Client: The target is the molybdopterin synthase sulfur carrier subunit from Thalassotalea agarivorans: MVTIRFFAALKEQLDCSSLTIDKTDISDIAALKAHLVDVNPHWKEALLNNALLASVNHQMVNEQCAIKQGDEVAFFPPVTGG

The starting binder is this nanobody: QVQLVESGGGLVQAGGSLRLSCAASESLSNFIYIGWFRQAPGPEREFVATILMRSGRTYYRNSVKGRFTISRDNAKNTVYLQMNNMKPEDTAVYYCAALKRASSPGSPSRYYWGQGTQVTVSS

In silico complex, binder last:
Amino acid sequence: MVTIRFFAALKEQLDCSSLTIDKTDISDIAALKAHLVDVNPHWKEALLNNALLASVNHQMVNEQCAIKQGDEVAFFPPVTGG
Amino acid sequence: QVQLVESGGGLVQAGGSLRLSCAASESLSNFIYIGWFRQAPGPEREFVATILMRSGRTYYRNSVKGRFTISRDNAKNTVYLQMNNMKPEDTAVYYCAALKRASSPGSPSRYYWGQGTQVTVSS
């Protein structure tokens, strides 16, 4: 199980502060975003924004960062220009 | 436990219409959204339509826009998919899916899926 949190304006844009997924074959942040868009296509613009920031277990990461069962992933809206 | 029950599937001729129903076991206000997905023979389930419960805003797959309409009846805890001018490529098992709103700040939102209803469009 992976827990996902959405912060700041992103939380309001999606009308969702957190959710869980049980899918076991999601390897990294990029794959997680793709999965979320597959199930929530109306989130596509927000989640596929190039400036979206991510963390894993409170540490900021890039899209190649691996994720594993029990991880907490957080997404933050773009800081500037974004 | 949330239950989503689809009904209204069946056989229809090309150009015909069907209305699918998704009955939820609790108030629709408990959900962030409820929507429809479909799976034809082949590997992938595809998005069809969704309706956001707070705003009432709707979203559609491009290939069904103008032919399909998603709507709701809050009194009956039911979401509908009206499918008009149906085509053979609309043939699929149609699934209702919902994202349930968290009831407390520490609880995550959860996905729920129905068991599916077969829709077959003959040419």

How does it sit?

Consultant: The structures and binding changes here are all computed predictions, not observations. Numbering runs sequentially along each chain.

In CDR3, Ser109 pairs its backbone with the target strand at Ser18 and Thr20, beside the binder's Pro108 and Tyr111. Binder Arg54 and Arg101 form salt bridges with target Asp15. The target's mostly helical stretch from Val39 to Trp43 meets binder Tyr33, Phe37, Phe47, Leu52, Tyr59 and Leu99. Each step starts from the best design so far, the template.

Client: What does the binder swap Tyr111→Phe do?

Consultant: It is expected to hurt. Tyr111 rests against target Leu19, Val39 and Asn40 and hydrogen-bonds to Asn40. A ring here may need its hydroxyl to suit that polar neighbour, though the variant cannot be placed reliably.

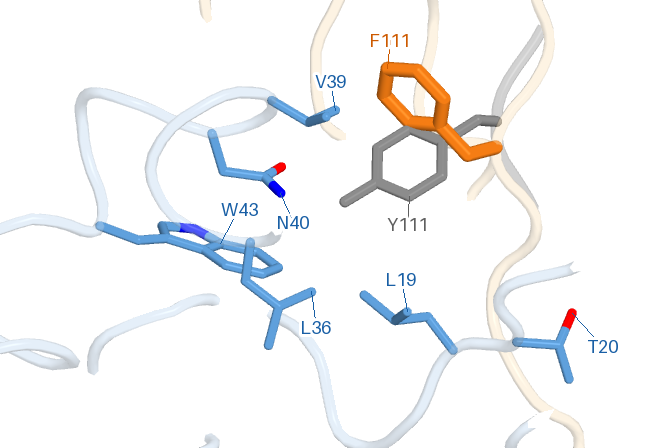
Tyr111→Phe near target Leu19, Val39 and Asn40, with the old side chain gray, the new one orange and target residues blue. Here and below, any dashes link polar atoms that lie close in one sampled model; the text counts only contacts that most of the models share.

Client: And Tyr33→Arg with Ser109→His?

Consultant: That is a much poorer predicted binder. Tyr33, in CDR1, hydrogen-bonds to target Asn40 and the Val39 backbone, while Ser109 holds the strand. With both changed and no dependable pose, neither can be singled out.

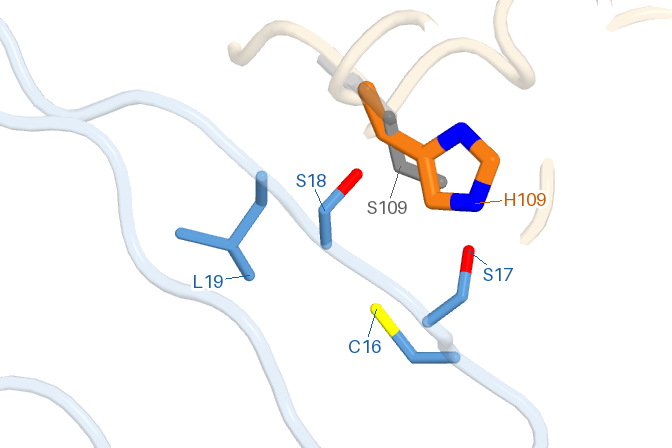
Ser109→His beside target Cys16 through Leu19.

Client: What about Ser103→Thr?

Consultant: Predicted binding is essentially unchanged. Neither residue keeps steady contact with the target from this CDR3 position, which probably explains why. The template keeps serine.

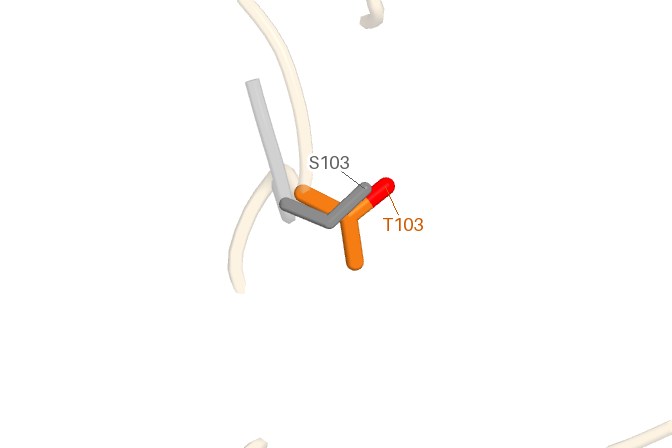
Ser103→Thr, with no target residue near enough to draw.

Client: Arg54→Thr, Arg110→Pro and Tyr111→Ile?

Consultant: Together they underperform badly in silico. The CDR2 charge facing target Asp15 goes, as does the hydroxyl facing Asn40. Binder Arg110 only grazes target Thr20, but proline might distort the loop. The new arrangement is uncertain.

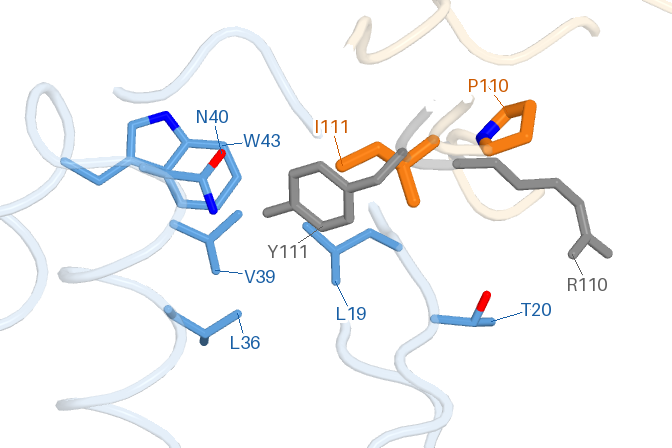
Tyr111→Ile and Arg110→Pro near target Leu19, Thr20, Val39 and Asn40.

Client: How about Arg101→Thr with Ser109→His?

Consultant: This step is expected to hurt greatly. Threonine cannot keep the salt bridge to target Asp15, and histidine may crowd the strand pairing. Both are inferences, since no clear pose emerges.

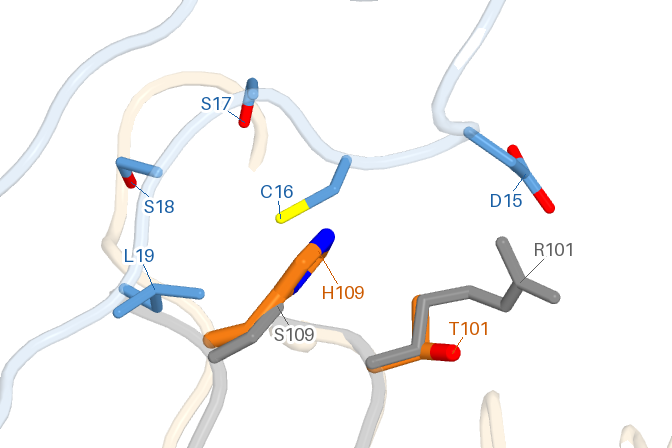
Ser109→His and Arg101→Thr along target Asp15 through Leu19.

Client: And Arg54→Lys, Tyr59→Ser and Arg101→Asn?

Consultant: They give a far poorer predicted binder, of uncertain placement. Lysine keeps a charge for target Asp15, but asparagine does not, and serine lacks the ring that Tyr59 lays against target His42. Either loss could matter.

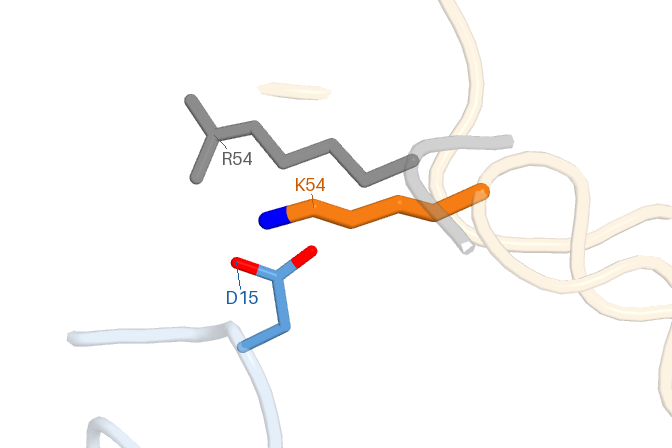
Arg54→Lys beside target Asp15.

Client: What does Pro108→Thr do?

Consultant: It strongly outperforms in silico and becomes the template. Proline simply rests on target Leu19 and Thr20. Threonine lies against Ser18 and Leu19 and hydrogen-bonds to Thr20, while binder Ser109 gains contact with target Leu19. A small hydroxyl-bearing residue plausibly suits a strand that displays hydroxyls of its own.

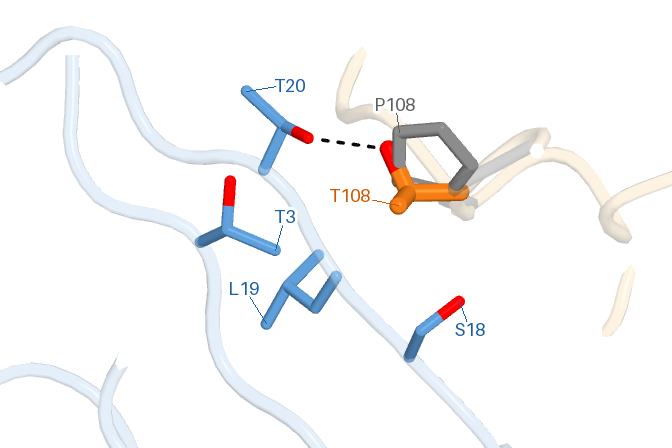
Pro108→Thr near target Thr3, Ser18, Leu19 and Thr20.

Client: And Ser109→Asp?

Consultant: It is expected to hurt a great deal. Serine sits against target Leu19 and hydrogen-bonds to the Ser18 backbone. Aspartate yields no trustworthy pose; perhaps its charge is unwelcome so near the strand's carbonyls.

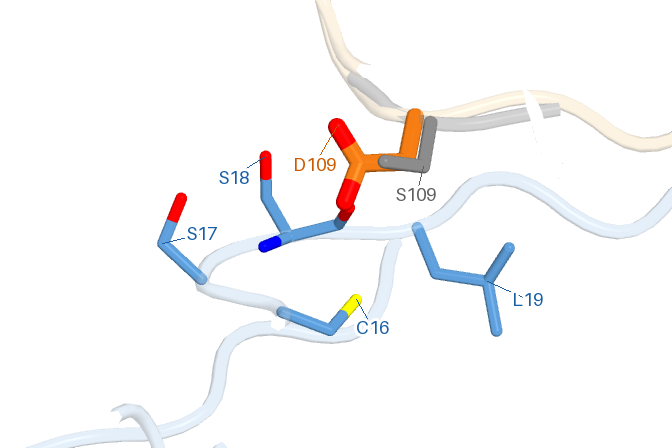
Ser109→Asp beside target Cys16 through Leu19.

Client: Ile32→Val, Tyr33→Phe and Thr108→Asn?

Consultant: The set underperforms heavily in silico. Valine keeps contact with target Asp15 but loses Cys16. Phenylalanine still touches target Asn40 and His42, without tyrosine's hydrogen bonds to Val39 and Asn40. Asparagine bonds to target Ser18 instead of Thr20. The CDR1 losses look costly, but are not isolated.

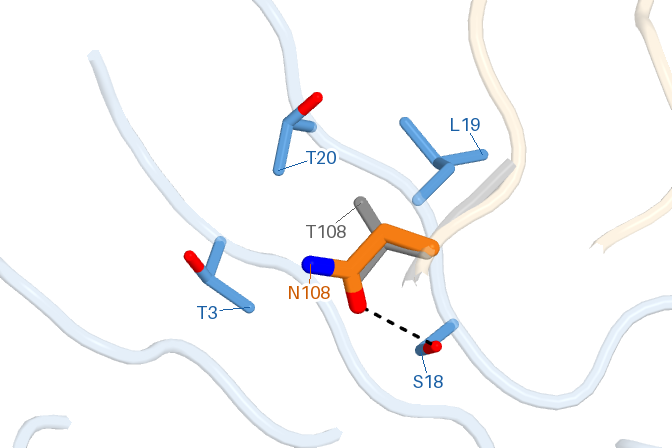
Thr108→Asn near target Ser18, Leu19 and Thr20.

Client: What about Ser109→Tyr?

Consultant: That makes a much poorer predicted binder, with no settled pose. Serine fits where the binder backbone meets target Ser18 and Thr20, and a large ring probably lacks room there.

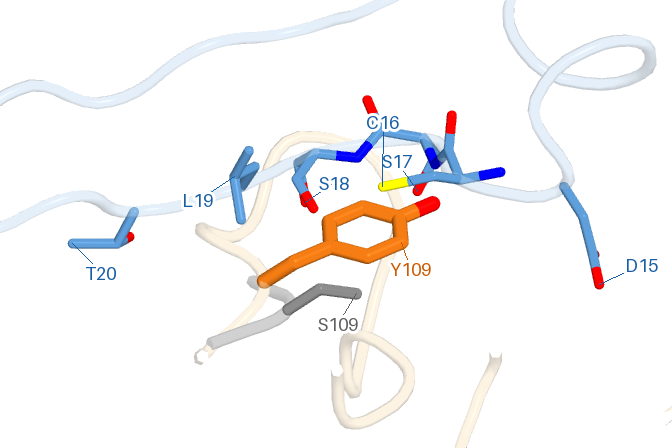
Ser109→Tyr laid onto the template's pose, beside target Asp15 through Thr20.

Client: How does Tyr111→Phe fare on this template?

Consultant: Again it underperforms in silico. Tyrosine touches target Leu19, Ile21, Val39 and Asn40 and hydrogen-bonds to Asn40, whereas phenylalanine keeps only Val39. The hydroxyl may hold the ring where it packs well.

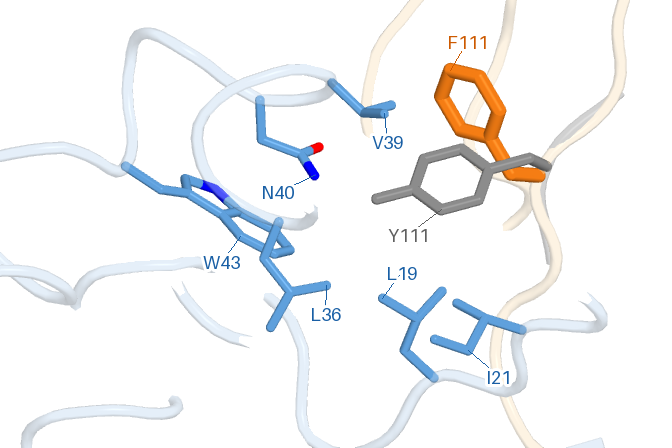
Tyr111→Phe near target Leu19, Ile21, Val39 and Asn40.

Client: Ile32→Leu, Ser107→Lys and Tyr111→His?

Consultant: These are expected to hurt severely. In the template, Ile32 lies on target Asp15 and Cys16, the Ser107 backbone bonds to target Ser18, and Tyr111 covers the patch around target Val39. The variant cannot be positioned with confidence, so the cause stays open.

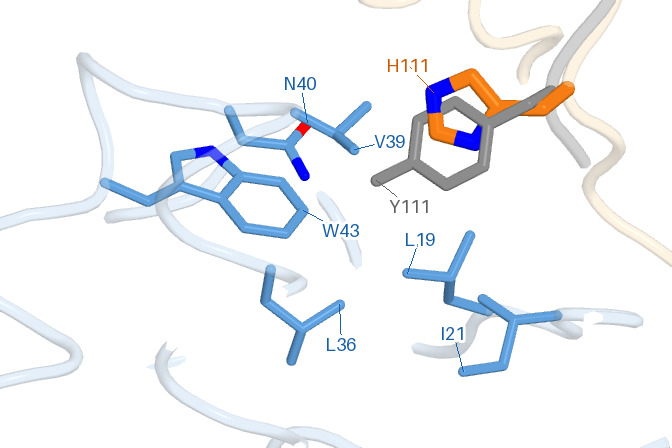
Tyr111→His laid onto the template's pose, near target Leu19, Val39 and Asn40.

Client: And Tyr33→Trp, Tyr59→Glu and Ser109→Lys?

Consultant: A far poorer predicted binder results, without a reliable pose. Both tyrosines touch target His42 in the template. Tryptophan adds bulk there, glutamate replaces a ring with a charge, and lysine may be too long for serine's place on the strand.

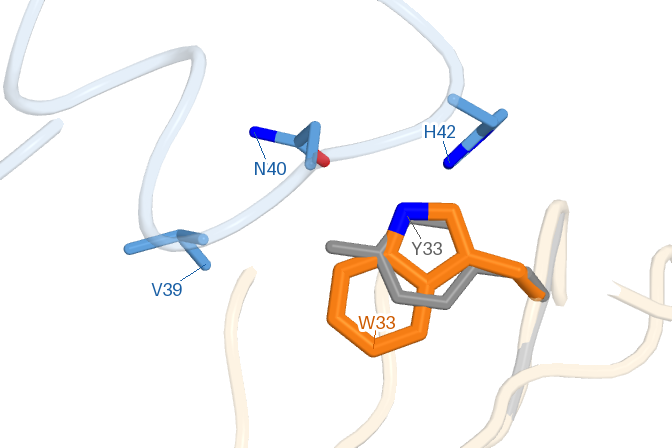
Tyr33→Trp laid onto the template's pose, near target Val39, Asn40 and His42.

Client: What about Ser109→Thr with Arg110→Tyr?

Consultant: The pair is expected to help and enters the template. Thr109 keeps contact with target Leu19 and backbone pairing with Thr20, though not Ser18. Tyrosine lies against target Met1 and Thr20, where arginine hardly engages. The loop's bonds also shift: binder Gly106 gains target Arg5, Thr108 trades packing for hydrogen bonds at target Ser18 and Leu19, and Ser107 releases target Ser18. Either swap could be responsible.

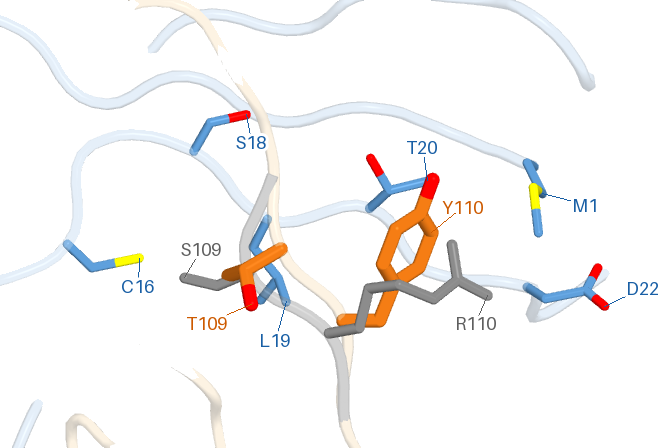
Ser109→Thr and Arg110→Tyr near target Met1, Ser18, Leu19 and Thr20.

Client: Ile32→Asn, Tyr33→Gly and Arg101→Ile?

Consultant: In silico they underperform by a wide margin. Glycine removes the side chain facing target Asn40 and His42, and isoleucine cannot form Arg101's salt bridge to target Asp15. With the pose unresolved, asparagine's effect is unknown.

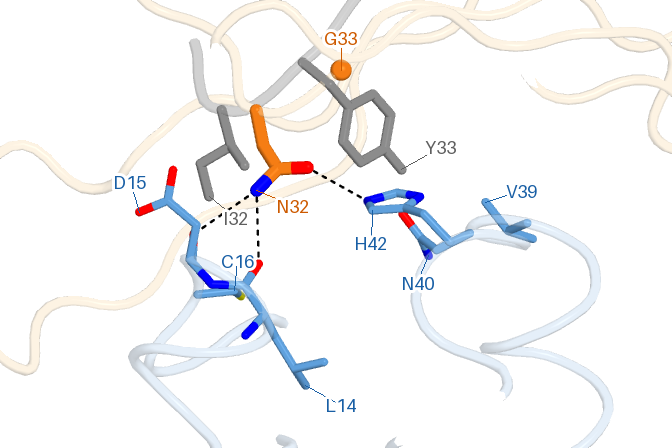
Ile32→Asn and Tyr33→Gly near target Asp15, Cys16, Asn40 and His42.

Client: And Tyr33→His, Arg54→Lys and Tyr111→Ile?

Consultant: This is a better predicted binder, and the new template. Histidine preserves the hydrogen bond to target Asn40 and contact with His42, and lysine preserves the Asp15 salt bridge. Isoleucine covers hydrophobic target Leu19 and Val39 but gives up Ile21 and the Asn40 bond, so that bond is dispensable here. The contacts suggest why the swaps are tolerated, but do not explain the gain.

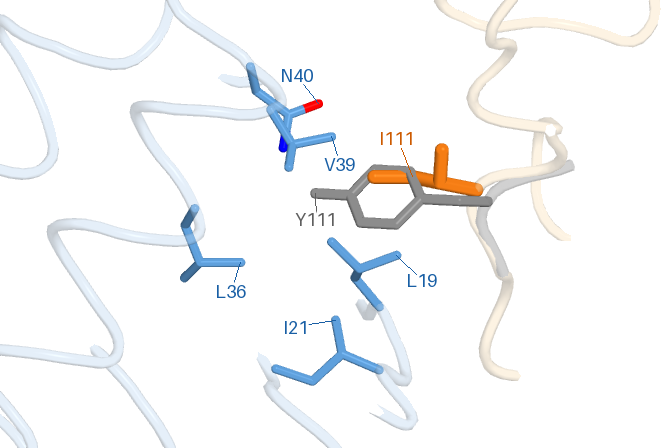
Tyr111→Ile near target Leu19, Ile21, Val39 and Asn40.

Client: Ile32→Val, Arg101→Lys and Ser107→Asp?

Consultant: This step is expected to hurt. Valine loses target Cys16, and Lys101 fails to hold target Asp15, perhaps for lack of reach. Binder position 107 stays marginal either way. Thr108 and Thr109 gain contact with target Ser18, while Tyr110 loses target Met1.

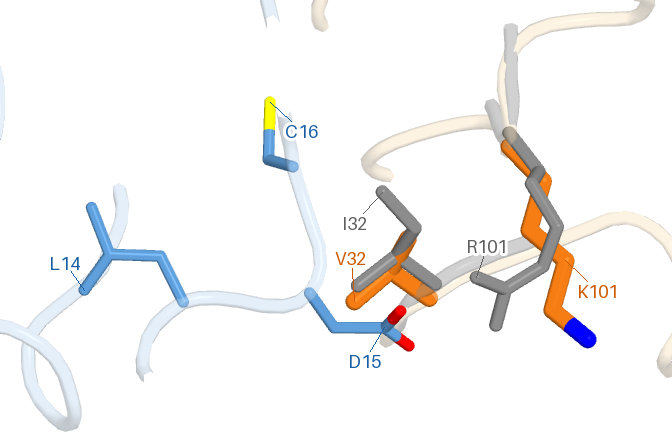
Ile32→Val and Arg101→Lys beside target Leu14, Asp15 and Cys16.

Client: How about Lys54→Leu, Ser107→Arg and Tyr110→Ser?

Consultant: They underperform sharply in silico. Leucine drops the salt bridge to target Asp15, serine gives up tyrosine's packing against Met1 and Thr20, and arginine merely brushes Ser18. Binder Thr108 also loses its hydrogen bonding to target Thr20. New contacts at target Ser18 and Leu19 apparently do not compensate.

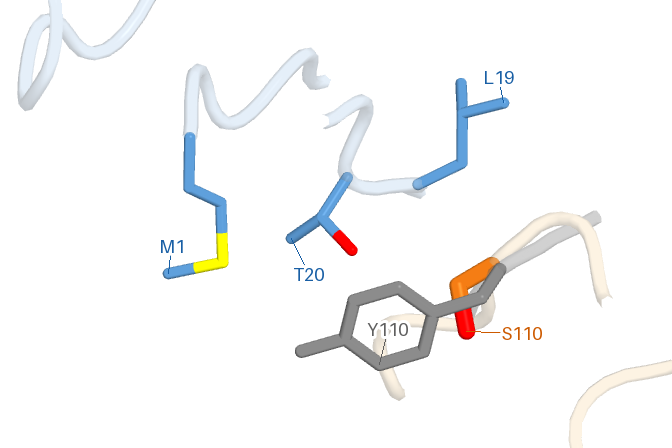
Tyr110→Ser near target Met1, Leu19 and Thr20.

Client: And Ile32→Asn, Met53→Thr and Tyr110→Arg?

Consultant: They outperform the template in silico and are kept. Where isoleucine rests on target Cys16, asparagine hydrogen-bonds to target His42 and the backbones of Leu14 and Asp15. Arg110 exchanges tyrosine's packing for a salt bridge with target Asp22. Position 53 makes no lasting contact before or after. Binder Thr50 and Leu99 gain packing on target Pro41 and Leu19 respectively, while the bonds from Gly106 to target Arg5 and Thr108 to target Thr20 go. The new polar pairings may explain the gain, though no swap is isolated.

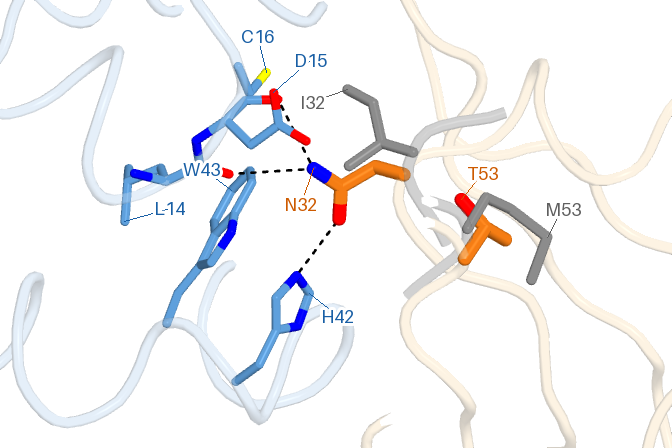
Ile32→Asn and Met53→Thr near target Leu14, Asp15 and His42.

Client: Which design is best overall?

Consultant: This one, a far better predicted binder than the start, with a confidently modelled interface: QVQLVESGGGLVQAGGSLRLSCAASESLSNFNHIGWFRQAPGPEREFVATILTKSGRTYYRNSVKGRFTISRDNAKNTVYLQMNNMKPEDTAVYYCAALKRASSPGSTTRIYWGQGTQVTVSS

It carries Ile32→Asn, Tyr33→His, Met53→Thr, Arg54→Lys, Pro108→Thr, Ser109→Thr and Tyr111→Ile, with Arg110 restored.

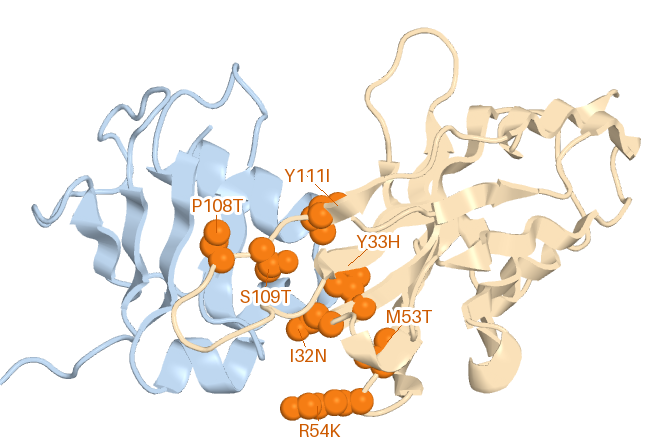
The final complex, with the target pale blue, the binder pale orange and side chains that differ from the start as orange spheres.

Client: So what does this target want from a binder?

Consultant: The predictions favor small hydroxyl-bearing residues along the target strand from Ser18 to Thr20: threonine at binder position 108, the only gain traced to a single swap, and serine or threonine at 109. They favor positive charge around target Asp15, with lysine or arginine at 54 and arginine at 101. Position 110 can offer arginine to target Asp22 or tyrosine to Met1 and Thr20.

At the helical patch, they favor a ring at 33 that can hydrogen-bond to target Asn40, and tyrosine or, alongside the accompanying swaps, isoleucine at 111 against target Val39. Asparagine at 32 can link target His42 with the backbone near Asp15, while binder Phe37, Phe47, Leu52, Tyr59 and Leu99 supply the surrounding packing.

They disfavor bulk or charge at 109 and phenylalanine at 111. Every step that removes a salt bridge to target Asp15 also underperforms in silico, though always in company with other swaps.